Designing a minibinder for a YbjN domain-containing protein

A phenylalanine on a loop, with arginines nearby, marks the site on our target, a YbjN domain-containing protein from Actinomycetes. All structures here are computed, so every effect on binding is a prediction and not a measurement.

Target sequence: MTEPLCATLIERYLCTRGRRYFRGQHDGEFFFVTDAHPQRLHVHLEISPAHPEVFAIRVAPACFFPAGDRALLARFADRWNTQRRGVTAIVHNSSDPQRIGVTAYKSQWIAGPVDFSEFAVFVDRAIGASIELFGELNRVAELPQTPPLMRDAG

Starting binder, 91 residues: NIDKYEKQYNVAMDYIKDMIKDLKKSKKNPKLVIKLIIIAILLKIIFKLIKKYSKKKSKKSKKILKKLMKLFSKAYKIFIKLYYKYHKLKQ

Computed backbone of the complex, before any changes:
């Protein structure tokens, strides 16, 4: 019925969803790929090693964005986050100054035993919201920017 | 339990493919690309051997299978380490 937040809970979730995953460098860390449109997304599930009652979900595409898109991505992230749609869009730097990243983030404090069905719904919803985020982001990033005349005509 | 190793292998190949594709766009980390290619080849070879020896029933074949599973786990940990190097590019 209920069980503590632990690696076994996360692994059970992944197994019931038929996910092919790999474990990270610590026990509470898992990675998998979802083939959701428009692109492959890397999913990171983590029980924080410093705060073992904190469960975090991070979803990102397999690629970075050009640094020239920073203003566009920041405006998108601000608009998305204002709508409070279940995950937070985070625009962040990379070690390559020409590239920046976007990550969908969700965390939850889980202080006591949790029902598996409720845990699974929570993760499913965060992944679903992340798919929506990157679907909308890709449409914004794919808008024509080459002919300024087209955009001015509107 | 060959199913476990097949799942790990398939996930690793998916991630390696994605990472190589992305890293080649920037052309700034050719050593990481080379390491990813090498580990992909190693994982592929070891997994093929695991599948081969899992079908055999001799005592010698089971001993070899155990050694191959340990070797796969070691190579898989190297893959995870390389993913963390790549992942740091996003932070």
């Amino acid at each position: 019925m209920t069980e503590p937040l632990c690696a076994t809970l996360i692994e059970r979730y992944l197994c019931t969803r038929g996910r092919r995953y790999f474990r990270g460098q610590h026990d509470g860390e898992f990675f998998f790929v979802t083939d959701a449109h428009p692109q492959r997304l890397h999913v990171h599930l983590e029980i924080s090693p410093a705060h073992p009652e904190v469960f975090a979900i991070r979803v990102a595409p397999a690629c970075f964005f050009p640094a020239g898109d920073r203003a566009l991505l920041a405006r998108f992230a601000d608009r998305w986050n204002t709508q409070r749609r279940g995950v937070t869009a985070i625009v962040h730097n990379s070690s390559d100054p020409q590239r920046i990243g976007v990550t969908a983030y969700k965390s939850q404090w889980i202080a006591g035993p949790v029902d598996f069905s409720e845990f699974a719904v929570f993760v499913d919803r965060a992944i679903g919201a992340s798919i929506e985020l990157f679907g909308e982001l890709n449409r914004v990033a794919e808008l024509p920017q080459t002919p300024p005349l087209m955009r001015d005509a509107g | 339990n060959i199913d476990k190793y097949e799942k790990q292998y398939n996930v690793a190949m998916d991630y390696i493919k994605d990472m190589i594709k992305d890293l080649k766009k920037s052309k700034k980390n050719p050593k990481l690309v080379i390491k990813l290619i090498i580990i992909a080849i190693l994982l592929k070879i070891i997994f093929k051997l695991i599948k081969k020896y899992s079908k055999k029933k001799s005592k010698k074949s089971k001993k070899i299978l155990k050694k191959l599973m340990k070797l796969f786990s070691k190579a898989y940990k190297i893959f995870i380490k390389l993913y963390y190097k790549y992942h740091k590019l996003k932070q």

The binder's first and third helices meet around that phenylalanine, target F22. The first helix also runs past target R20, R40 and R99.

Round 1. Q: How does D22→Y + Y84→M + K90→M look for binding? A: Poor; predicted binding deteriorates. In the starting binder, first-helix D22 forms a salt bridge with target R99, third-helix Y84 hydrogen-bonds to target Q25 and E29, and K90 in the tail bonds to the backbone of target P61. The replacements give up those polar groups, but the variant cannot be placed reliably, and no single change can be blamed.

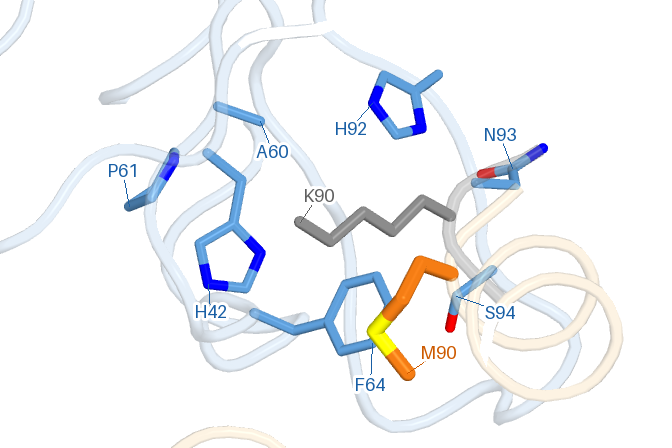
K90→M, overlaid on the earlier pose near target P61, F64 and H92, with the old side chain gray, the new one orange and target residues blue. Dashes in these pictures mark polar contacts in a single prediction; some don't hold up in repeat predictions, and the text doesn't count them.

Round 2. Q: What does Y15→L do to affinity? A: Predicted affinity decreases. Binder Y15, on the first helix, lies against target F22, F32, V33 and H42 and hydrogen-bonds to the F32 backbone. Leucine yields no dependable pose. It may be too small, or the wrong shape, to replace a flat ring here.

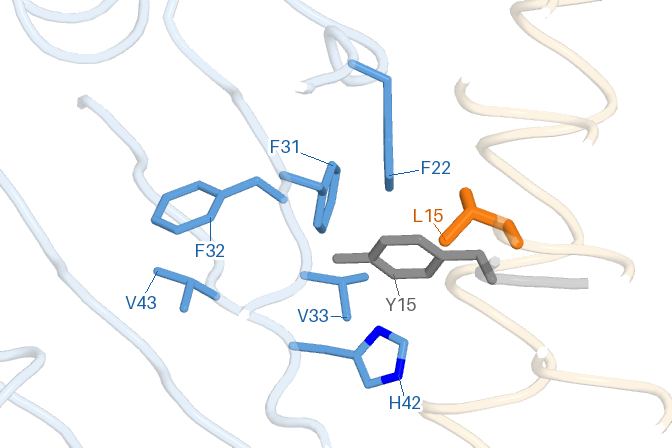
Y15→L among target F22, F32, V33 and H42.

Round 3. Q: Does binding get worse or better with K7→N + K28→S + K85→E? A: Better, the prediction says. In a binder loop, S28 trades lysine's salt bridge with target D96 for a hydrogen bond and also meets target R99. Binder N7 still touches target R20, while E85 only grazes target S95. The whole pose shifts, so credit cannot be divided. All three changes carry forward.

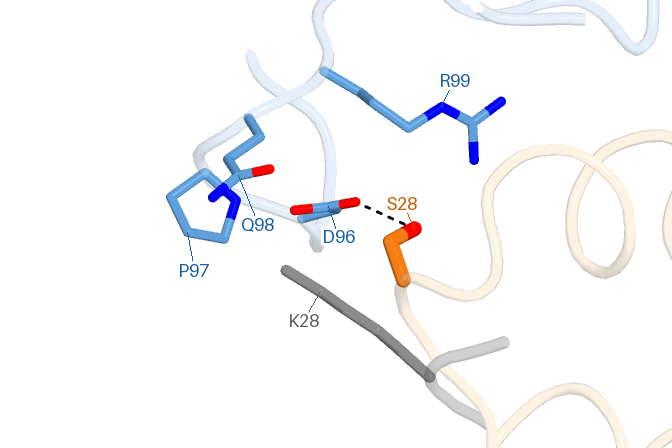
K28→S beside target D96 and R99.

Round 4. Q: Is it true that D22→E would leave binding unaffected? A: Yes, essentially, as modelled. The longer acid keeps the salt bridge with target R99 and reaches the backbone of target F64, while binder S26 loses its contact with R99. Preserving the charge may be what counts. We keep D22.

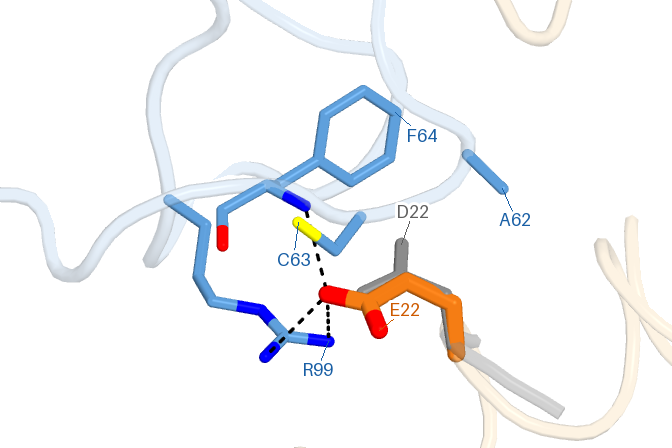
D22→E near target C63, F64 and R99.

Round 5. Q: Consider Y15→F. Does it raise, lower or preserve binding? A: It raises predicted binding greatly. The ring still sits against target F22, F31, F32, V33 and H42, but the hydrogen bonds to the target backbone at F32 and V43 disappear. Binder Y83 and H87 gain hydrogen bonds to target H42. Perhaps burying the hydroxyl costs more in lost hydration than its bonds repay. This becomes the best design so far.

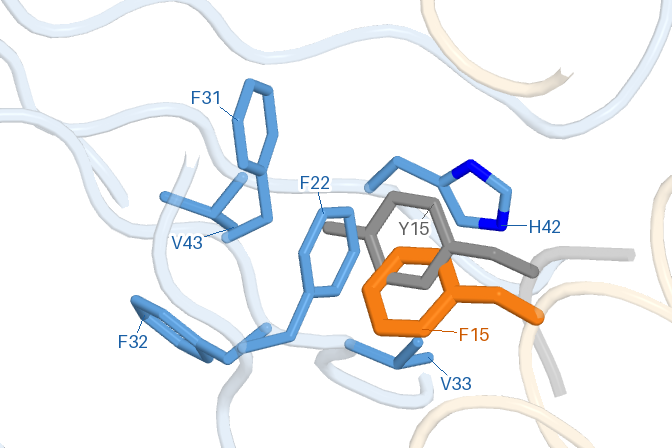
Y15→F amid target F22, F31, F32, V33, H42 and V43.

Round 6. Q: Does D22→W + Y76→K + Y84→H leave binding intact? A: No, it impairs predicted binding. Binder W22 covers target A62, C63 and F64 but forfeits the salt bridge with target R99. On the third helix, K76 brings a charge near target F22, and H84 loses tyrosine's hydrogen bonds to target Q25 and E29. Any of these could contribute.

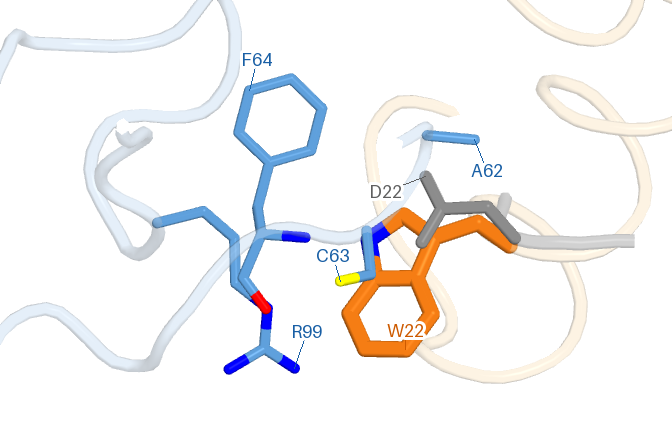
D22→W beside target A62, C63, F64 and R99.

Round 7. Q: How does D14→L + F15→Y + L23→A look for binding? A: Very poor; computed binding falls sharply. Along the first helix, L14 drops the salt bridge with target R40, Y15 regains its bonds to the target backbone, and A23 loses a faint contact with target R99. Round 5 makes the returning hydroxyl a likely cause, though the other changes may add to it.

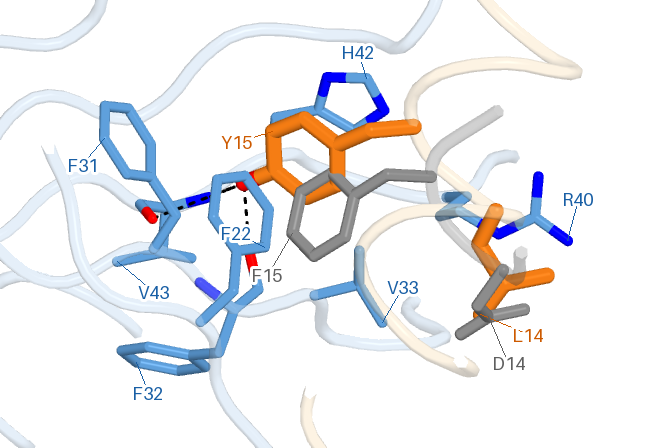
F15→Y and D14→L near target F32, R40, H42 and V43.

Round 8. Q: What is the effect of N10→D + V11→F + K88→Q on affinity? A: Predicted affinity decreases steeply. Binder V11 fits against target R20, Y21 and F22, whereas F11 lies against target F22 and F31, and binder Y76 and F79 lose touch with F22. The larger side chain may crowd its neighbours. Binder D10 gains a salt bridge with target R20, apparently not enough to compensate, and Q88 stays beside target S94.

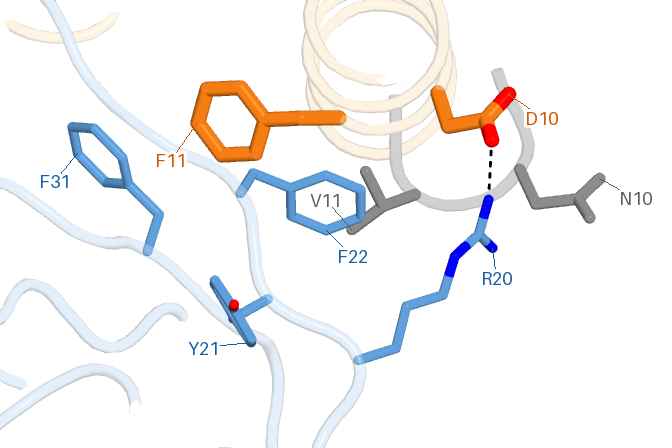
V11→F and N10→D with target R20, Y21, F22 and F31.

Round 9. Q: Is binding better or worse with I80→V? A: Most likely neither, by the prediction. The smaller side chain on the third helix keeps its contact with target F22 and adds target G24, so the missing carbon seems dispensable. The best design so far retains I80.

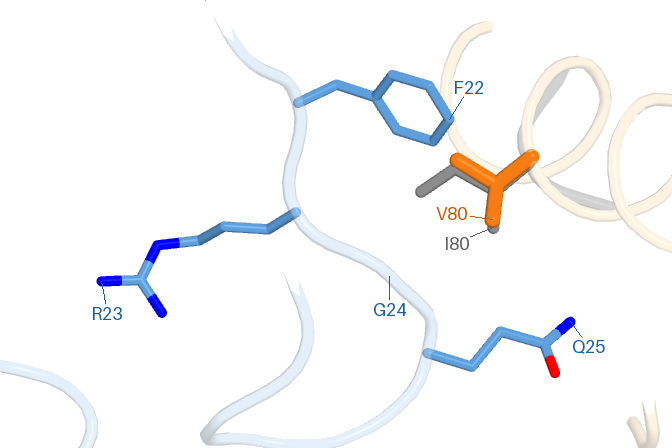
I80→V next to target F22 and G24.

Round 10. Q: Would D18→W + I80→L + K81→A leave binding unaffected? A: No, binding is expected to drop a long way. Binder D18, in the first helix, pairs with target R40 and hydrogen-bonds to target H42. Binder I80 rests on target F22, and K81 only brushes target Q25. Replacing a small, well-connected acid with tryptophan is the natural suspect, but with three changes and no trustworthy pose, that remains an inference.

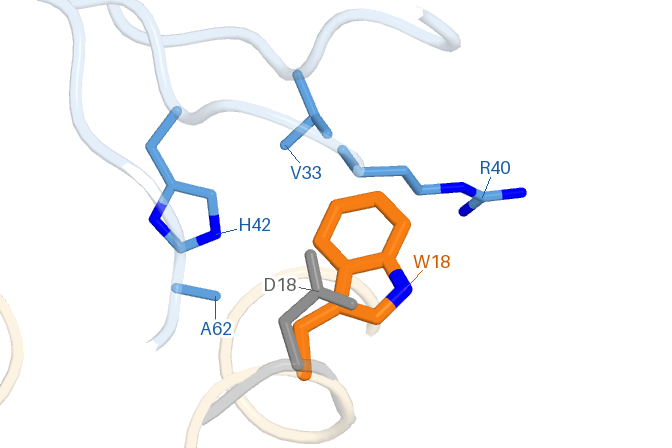
D18→W near target R40, H42 and A62.

Round 11. Q: Take N10→S + Y76→F + K90→S. Does it raise, lower or preserve binding? A: It lowers modelled binding. Binder S10 gains a hydrogen bond to target R20, F76 stays on target F22, and S90 gives up a marginal contact with target Q25. These local differences explain little, although elsewhere binder Y83 loses its contact with target F22 and its hydrogen bond to target H42.

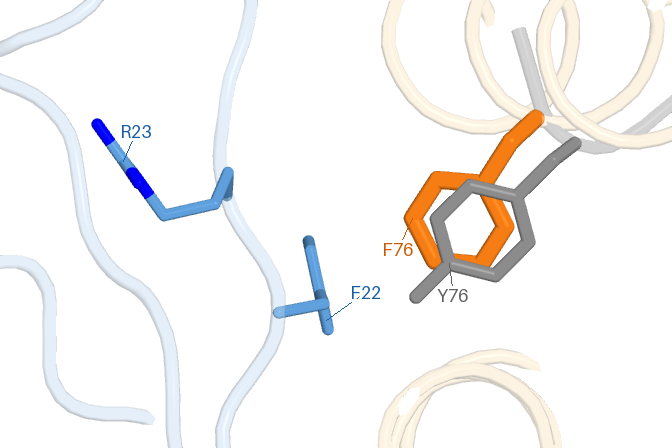
Y76→F beside target F22 and R23.

Round 12. Q: Does D22→H leave binding intact? A: No, it severely impairs predicted binding. Histidine touches target A62 and C63 just as aspartate does, but the salt bridge with target R99 goes, along with binder S26's hydrogen bond to that arginine. Since this change comes alone, it suggests that R99 needs a negatively charged partner.

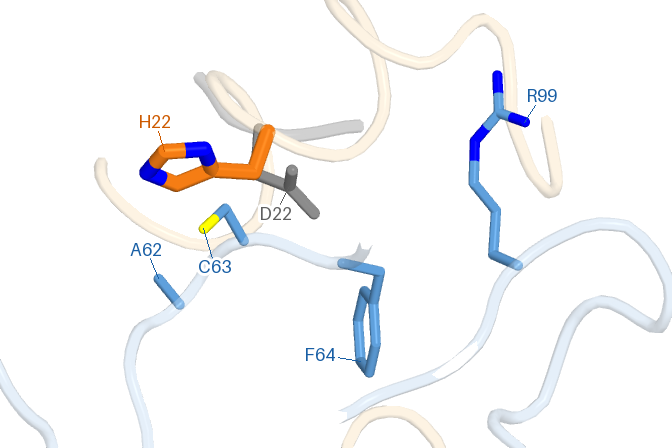
D22→H with target A62, C63 and R99.

Round 13. Q: How does Y76→I + I80→V + Y84→K look for binding? A: Promising: predicted binding improves. On the third helix, I76 keeps contact with target F22, V80 extends its contacts to target G24, Q25 and F31, and K84 replaces tyrosine's hydrogen bond to target E29 with a salt bridge. Valine alone is neutral in round 9, so the gain probably involves the other changes or the combination. All three carry forward.

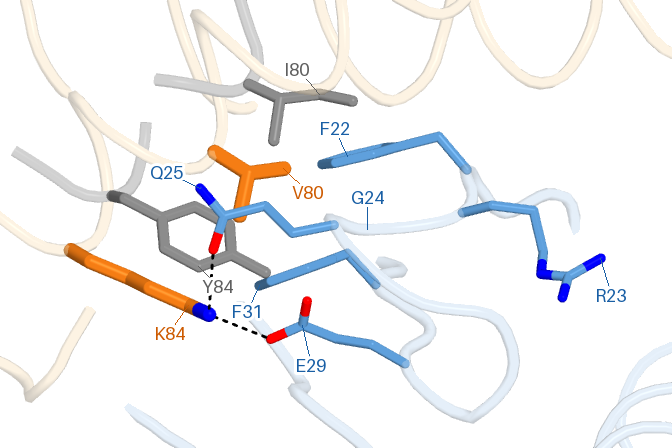
I80→V and Y84→K facing target F22, Q25, E29 and F31.

Round 14. Q: How does D14→E affect affinity? A: There is no discernible effect on computed affinity. Binder E14 still touches target R40, but its salt bridge moves to target R20, plausibly an even trade. We keep D14.

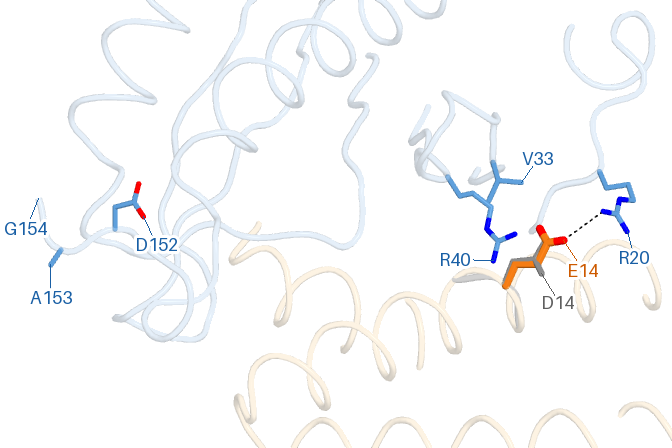
D14→E near target R20 and R40.

Round 15. Q: Does binding get worse or better with V11→Y + F15→H + Y83→F? A: Much worse, as predicted. In the best design so far, binder V11 and F15 both contact target F22 and F32, and Y83 leans on target F31. The variant has no convincing pose to inspect. Extra bulk at binder position 11 and polarity at 15 would echo earlier rounds, but neither is isolated here.

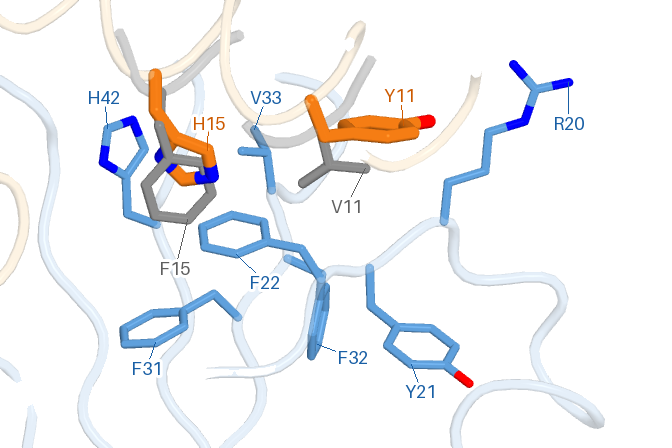
V11→Y and F15→H among target R20, F22, F32 and H42.

Round 16. Q: Is it true that D22→N + S26→D + Q91→S would leave binding unaffected? A: Yes, predicted binding is essentially the same. Binder N22 loses the salt bridge with target R99 and bonds to the backbone of target A62, while D26, one helical turn along, takes over the bridge. Moving the charge may therefore make up for removing it. At the binder's end, S91 loses only a glancing contact with target Q25. None of these changes is kept.

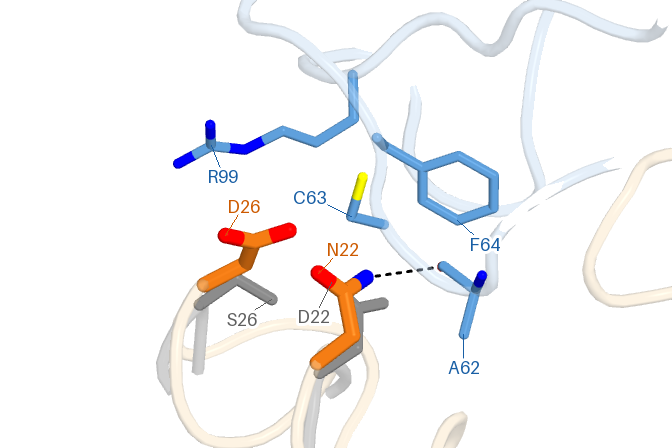
D22→N and S26→D beside target A62 and R99.

Round 17. Q: Consider N7→E + N10→E + K21→N. Does it raise, lower or preserve binding? A: It preserves modelled binding. On the first helix, E7 stays against target R20 and N21 scarcely reaches target P147. Binder E10 gains a salt bridge with target R20 while D14 loses its own with target R40, and the two effects may cancel. The best design so far stands.

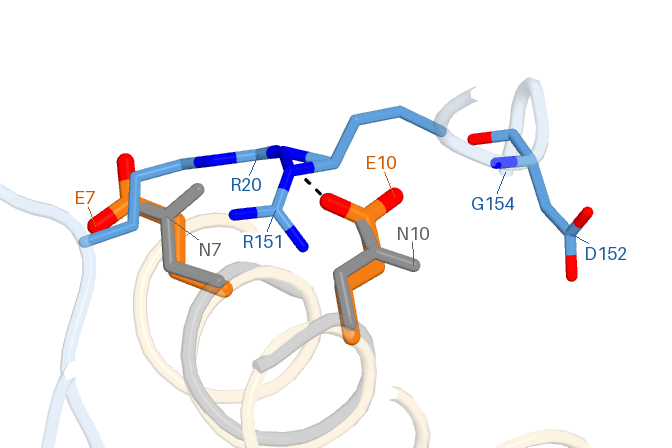
N7→E and N10→E near target R20 and R151.

The best design overall comes from round 13 and is predicted to bind far better than the start. It carries K7→N + Y15→F + K28→S + Y76→I + I80→V + Y84→K + K85→E.

Final binder: NIDKYENQYNVAMDFIKDMIKDLKKSKSNPKLVIKLIIIAILLKIIFKLIKKYSKKKSKKSKKILKKLMKLFSKAIKIFVKLYKEYHKLKQ

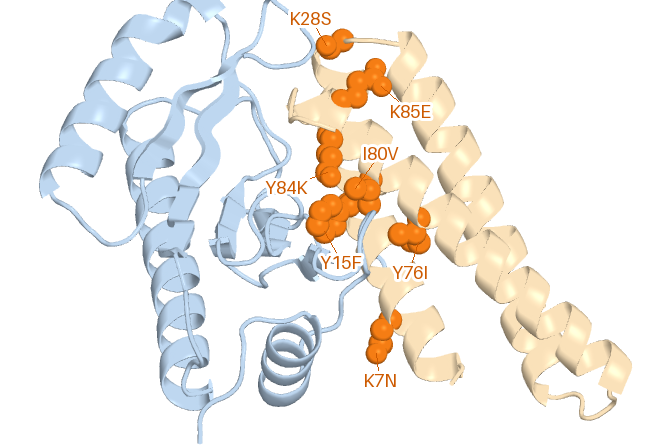
The final complex, with the target pale blue, the binder pale orange and side chains that differ from the start as orange spheres.

So what does this target want? The predictions favor a nonpolar cluster around target F22: a small valine at binder position 11, phenylalanine at 15, and hydrophobic side chains at 76, 79 and 80. Phenylalanine at 15 has the clearest support, since it far outperforms tyrosine, which in turn outperforms leucine.

Around that cluster, the predictions favor complementary charges: binder acids at 14 and 18 for target R40, and another for target R99, at 22 or possibly 26. Binder S28 facing target D96 and K84 facing target E29 both belong to favorable combinations, though neither is tested alone. Avoid a polar ring at binder position 15 and leaving target R99 without an acid. On the less direct evidence of combined changes, avoid bulky rings at binder positions 11 and 18 as well.